# Swapping residues in a minibinder against a RelE/ParE family toxin

The target is a type II toxin-antitoxin system RelE/ParE family toxin from Alphaproteobacteria.

Target sequence: MKVVVREAARRDLDDIFNWISKDSPRAANIVVERIVLRVNRLATPGLASIGRPGLVEGTRELIEPPYIIVYRIDIAANELIVLNIVHGARKRDG

Starting binder: MKSFLERLSDKADYLDRNGKLEEAKKIYARLMKLYEKKYGSKDHANYVMAEIRFKNLKRRIAAQ

This is the structural model for those sequences.
Amino acid sequence: MKVVVREAARRDLDDIFNWISKDSPRAANIVVERIVLRVNRLATPGLASIGRPGLVEGTRELIEPPYIIVYRIDIAANELIVLNIVHGARKRDG
Amino acid sequence: MKSFLERLSDKADYLDRNGKLEEAKKIYARLMKLYEKKYGSKDHANYVMAEIRFKNLKRRIAAQ
């Protein structure tokens, strides 16, 4: 299954890196690597469905604390499309 | 088990952590080219990570 990081998710990763890097460039590298490793494992055959249904119809979510990876499976294209990567505290409704 | 490209990325991270910023930057530039060739595009997560790290190193070197 191909991994496709959409532009919004690319910006999310850049924002996450820059935010953490203010305190620790080393911690920023570790967090971004952890997210990327999780995304790559999610694209392994048979594992893309381990996420839960997302808030938006047709999306799925996988928690990599404190972040949530929001993705879609395009079966026809055999692609895992990463839509956003958001902080869990910011995505929750009351 | 880590691939060659994953080990190369770890080497660049080690160089960064040890203050060898120009050497780390050069390796991330190589990784961007190698990942683009391997995946056929610039939208794979591994390419994106290498690019983020490359841009950060560029900024830090310029600020010296």

All structures and binding outcomes here are computed predictions, not measurements.

## Val48Phe

Val48, in the binder's third helix, rests against target Val5 and Arg10. True or false: compared with the running best, initially the starting binder, Val48Phe changes binding very little.

Prediction: false; binding deteriorates sharply. No reliable bound structure emerges, perhaps because the ring cannot fit where valine sits.

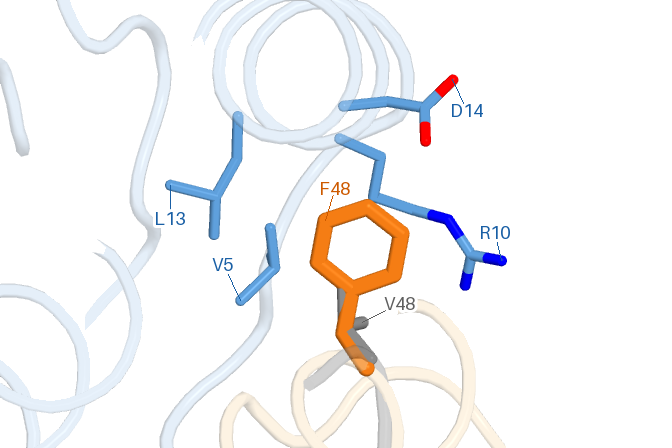
Val48Phe near target Val5, Arg10 and Leu13, with the old side chain gray, the new one orange and target residues blue. Dashes in these pictures mark polar contacts in a single prediction; a bond that most other predictions lack is treated as absent in the text.

## His44Lys

The binder's loop residue His44 only grazes target Val3, Val5 and Asn40. Should you prioritize His44Lys when choosing binders to make?

Prediction: no; binding falls steeply. Lysine skims target Lys2 through Val5, while binder Ala45 and Met49 lose their packing on target Val36 and Val32, respectively. The swap may disturb how the neighboring helix sits.

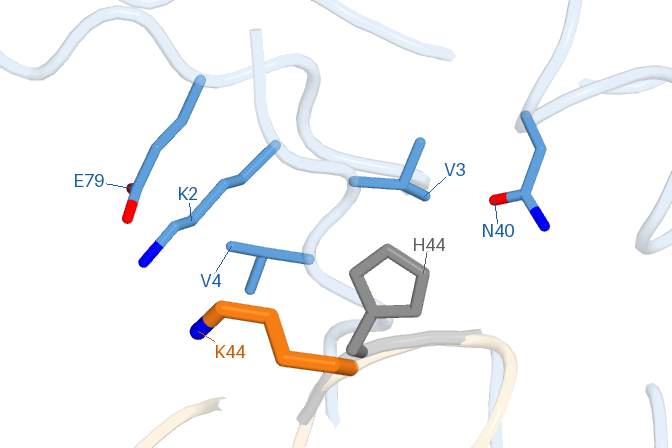
His44Lys near target Lys2, Val3, Val4 and Asn40.

## His44Phe

This candidate puts phenylalanine at the same lightly touching loop position. Is its effect on affinity enhancing, neutral or detrimental?

Prediction: strongly detrimental. The complex cannot be modelled with confidence. With lysine also faring badly, histidine's particular shape or polarity may support the loop; its sparse contacts do not explain the losses.

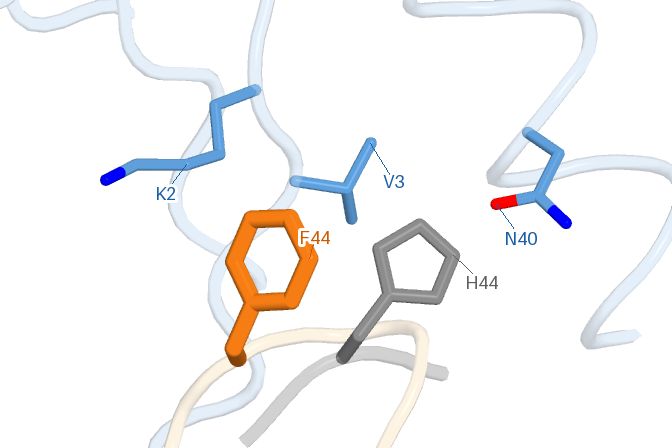
His44Phe near target Lys2, Val3 and Asn40.

## Val48Thr

Threonine is similar in size to the binder's Val48, which lies against target Val5 and Arg10. Does Val48Thr hold the target more tightly?

Prediction: seemingly not; its grip loosens greatly. Threonine only brushes target Val5, Arg10 and Leu13, and new polar links from binder Ser41 and Asp43 to target Lys2 do not compensate. Taken with phenylalanine, this suggests the site needs something both compact and nonpolar.

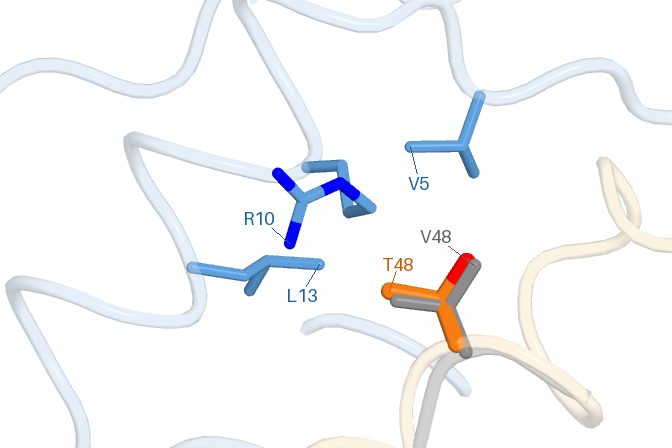
Val48Thr near target Val5, Arg10 and Leu13.

## Met49Tyr

Met49, in the binder's third helix, lies across target Val32, Glu33 and Val36. True or false: Met49Tyr strengthens binding.

Prediction: false; binding gets weaker. Tyrosine keeps those partners, and binder Ser41 and Asp43 engage target Lys2. However, binder Ala45 leaves target Val36, and binder Arg53 loses its hydrogen bond to target Asn29. The rigid ring probably shifts a helix that flexible methionine lets settle.

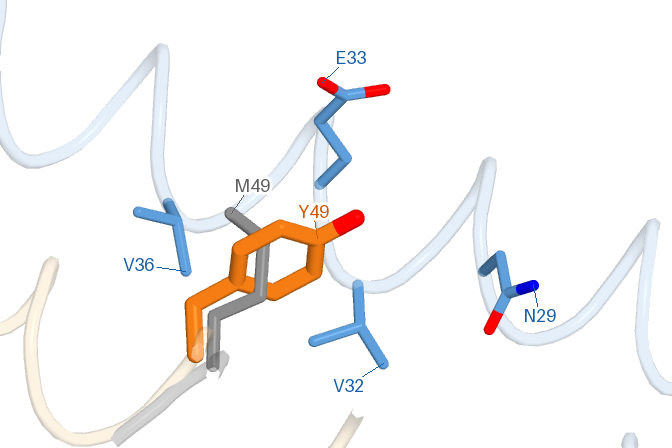
Met49Tyr near target Val32, Glu33 and Val36.

## Ala45Leu

Ala45, early in the binder's third helix, touches target Val36. Is it true that Ala45Leu would leave binding unaffected?

Prediction: no, binding would drop substantially. Leucine reaches target Val3, Val5, Val36 and Val39 and makes a backbone hydrogen bond to Val3. Binder His44 meets target Lys2, while binder Asp13 nears the like-charged target Glu33. Despite the added contacts, the extra bulk may force a poorer overall fit.

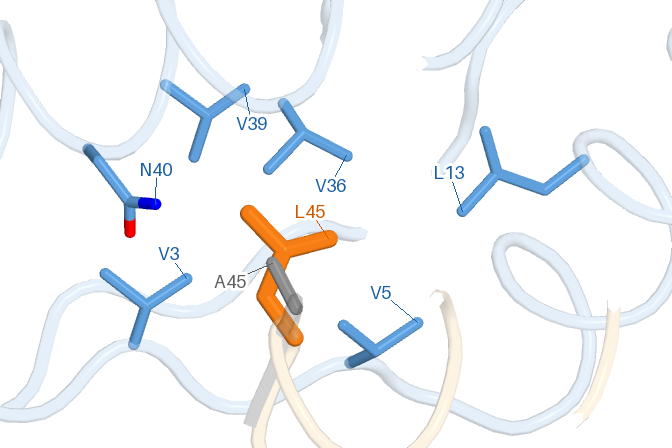
Ala45Leu near target Val3, Val5, Val36 and Val39.

## Asp43Trp

The binder's loop residue Asp43 sits against target Val4 and forms a backbone hydrogen bond with target Val5. True or false: Asp43Trp changes binding very little.

Prediction: false; binding deteriorates markedly. The backbone bond survives, but tryptophan trades target Val4 for Glu7 and Arg10. A small acid probably suits this charged strand edge better than a bulky ring.

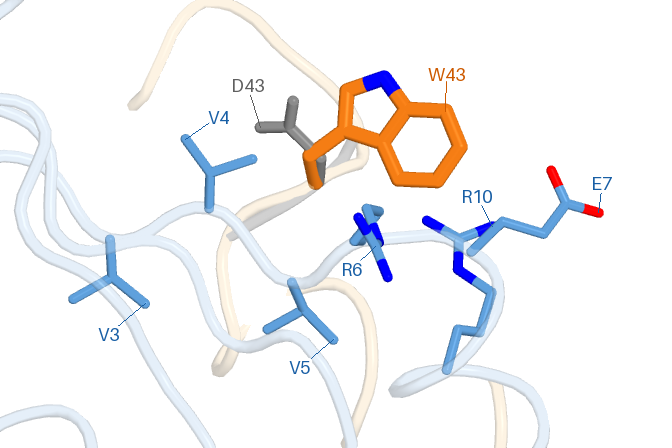
Asp43Trp near target Val4, Val5, Glu7 and Arg10.

## Asp16Glu

Asp16, in the binder's first helix, hardly reaches target Asn29. Should you prioritize Asp16Glu?

Prediction: yes; binding rises. Glutamate hydrogen-bonds to target Asn29, and binder Asp13 gains a salt bridge with target Arg26. One extra carbon seems to supply the missing reach. This candidate becomes the running best, and the swap is carried forward.

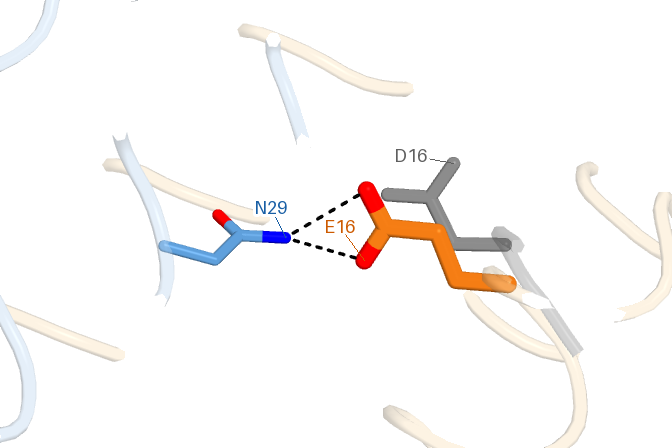
Asp16Glu near target Asn29.

## Ser41Asn

The binder's loop residue Ser41 makes glancing contact with target Lys2. Would you classify Ser41Asn as enhancing, neutral or detrimental?

Prediction: neutral. Asparagine touches target Lys2 just as lightly, and a new salt bridge between binder Asp43 and target Arg10 brings no clear benefit. Either small polar residue seems acceptable here, and serine stays.

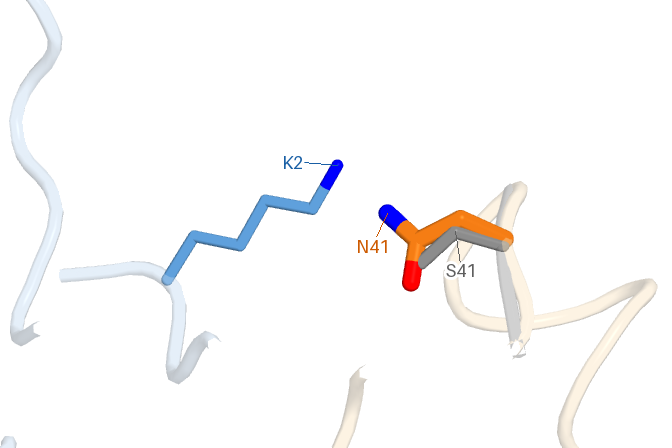
Ser41Asn near target Lys2.

## Asn46Gln

Asn46, in the binder's third helix, hydrogen-bonds to target Asn40. Does the Asn46Gln candidate hold on more tightly?

Prediction: seemingly not; its grip is much looser. Glutamine gives up that bond and leans on target Val36. Binder Asp13 and Arg59 also lose their links to target Arg26 and Asn18, respectively. The longer side chain probably misplaces its polar tip.

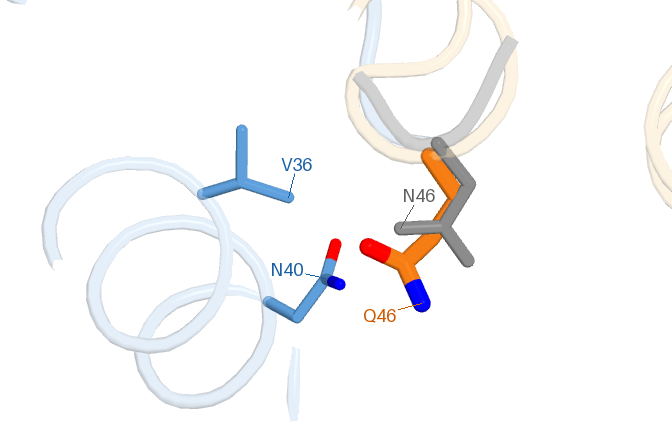
Asn46Gln near target Val36 and Asn40.

## Asp13Tyr

In the running best, first-helix Asp13 forms a salt bridge with target Arg26. True or false: Asp13Tyr strengthens binding.

Prediction: false; binding weakens. Tyrosine settles against target Asn29, the salt bridge disappears, and binder Arg17 no longer rests on target Arg26. Charge pairing appears more useful here than a ring's added surface.

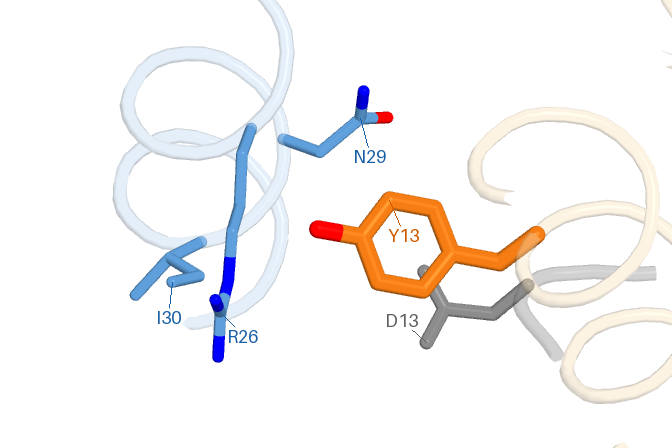
Asp13Tyr near target Arg26, Asn29 and Ile30.

## Asn46Asp

Aspartate matches the length of binder Asn46, the hydrogen-bond partner of target Asn40, but carries a negative charge. Would Asn46Asp leave binding unaffected?

Prediction: yes, essentially unaffected. The bond to target Asn40 persists. Set beside glutamine, this suggests that length matters more than charge here. The running best keeps asparagine.

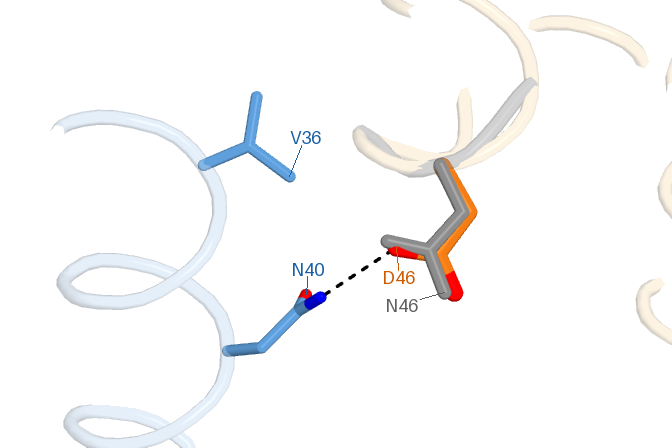
Asn46Asp near target Val36 and Asn40.

## Asn56Ile

Asn56, in the binder's third helix, lies against target Phe17 and hydrogen-bonds to target Ser21. True or false: Asn56Ile changes binding very little.

Prediction: false; binding deteriorates severely. No dependable binding arrangement is found. Isoleucine's side chain cannot hydrogen-bond, and its branched shape may crowd target Phe17.

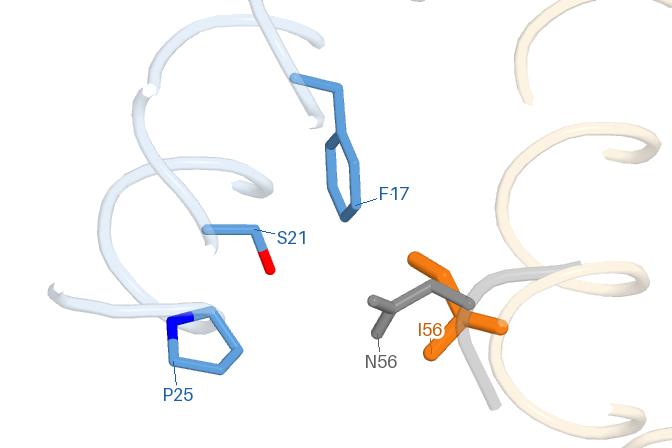
Asn56Ile near target Phe17, Ser21 and Pro25.

## Arg53Phe

Arg53, in the binder's third helix, contacts target Asn29, hydrogen-bonds to its backbone and forms a salt bridge with target Glu33. Should you prioritize Arg53Phe?

Prediction: yes; binding rises. Phenylalanine nestles against target Phe17, Asn29 and Val32. Covering this largely nonpolar patch apparently outweighs losing both arginine's polar links and the bond from binder Asn56 to target Ser21. That bond alone is therefore unlikely to explain the Asn56Ile result. Phe53 joins Glu16 in the running best.

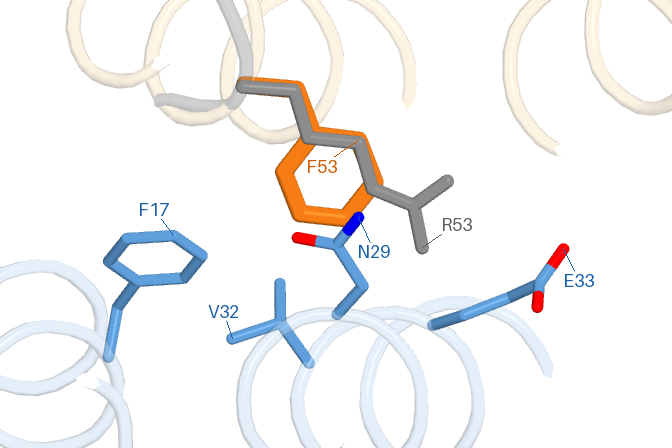
Arg53Phe near target Phe17, Asn29, Val32 and Glu33.

## Glu51Gln

Glu51, in the binder's third helix, makes a salt bridge with target Arg10. Is Glu51Gln enhancing, neutral or detrimental?

Prediction: neutral. Glutamine only skims target Arg10, so the bridge seems to contribute little, perhaps because water competes for both charges. Glutamate stays.

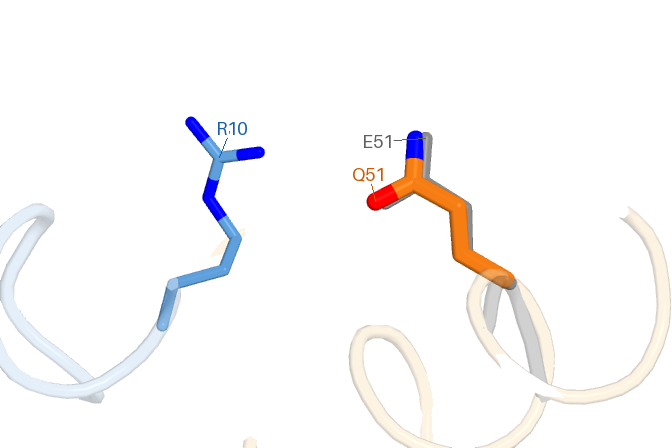
Glu51Gln near target Arg10.

## Arg17Val

Arg17, in the binder's first helix, rests against target Arg26, bringing two positive charges together. Does the Arg17Val candidate grip more tightly?

Prediction: seemingly not; its grip stays similar. Valine keeps the contact without the like charge, suggesting that the repulsion costs little. The running best is unchanged.

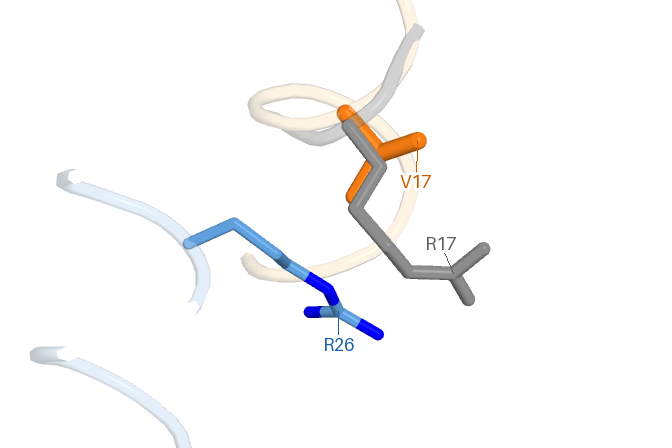
Arg17Val near target Arg26.

## What this target wants from a binder

The best design overall carries Asp16Glu and Arg53Phe. Its interface is modelled with confidence, and it is predicted to bind better than the starting binder.

Final binder: MKSFLERLSDKADYLERNGKLEEAKKIYARLMKLYEKKYGSKDHANYVMAEIFFKNLKRRIAAQ

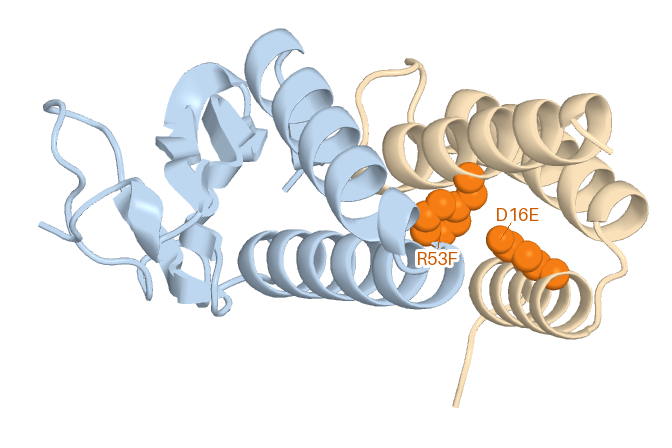
The final complex, with the target pale blue, the binder pale orange and the side chains of Asp16Glu and Arg53Phe as orange spheres.

The predictions favor a closely fitted, largely nonpolar face on the binder's third helix. It needs small Ala45 against target Val36, compact Val48 against target Val5 and Arg10, flexible Met49 across target Val32 and Val36, and aromatic Phe53 beside target Phe17. Binder Ile52, never swapped, also covers target Leu13 and Phe17.

Around that face, they favor polar residues with suitable reach: binder Asp13 for target Arg26, Glu16 for target Asn29, Asn or Asp at 46 for target Asn40, and Asn56 beside target Phe17. The binder's loop does best keeping Asp43 and His44 along the target's strand. Binder positions 17, 41 and 51 tolerate the swaps tried.

The predictions argue against added bulk at binder positions 43, 45, 48 and 49, a hydroxyl at 48, extra length at 46, tyrosine at 13 and isoleucine at 56. Additional contacts seem to help only when the existing fit can accommodate them.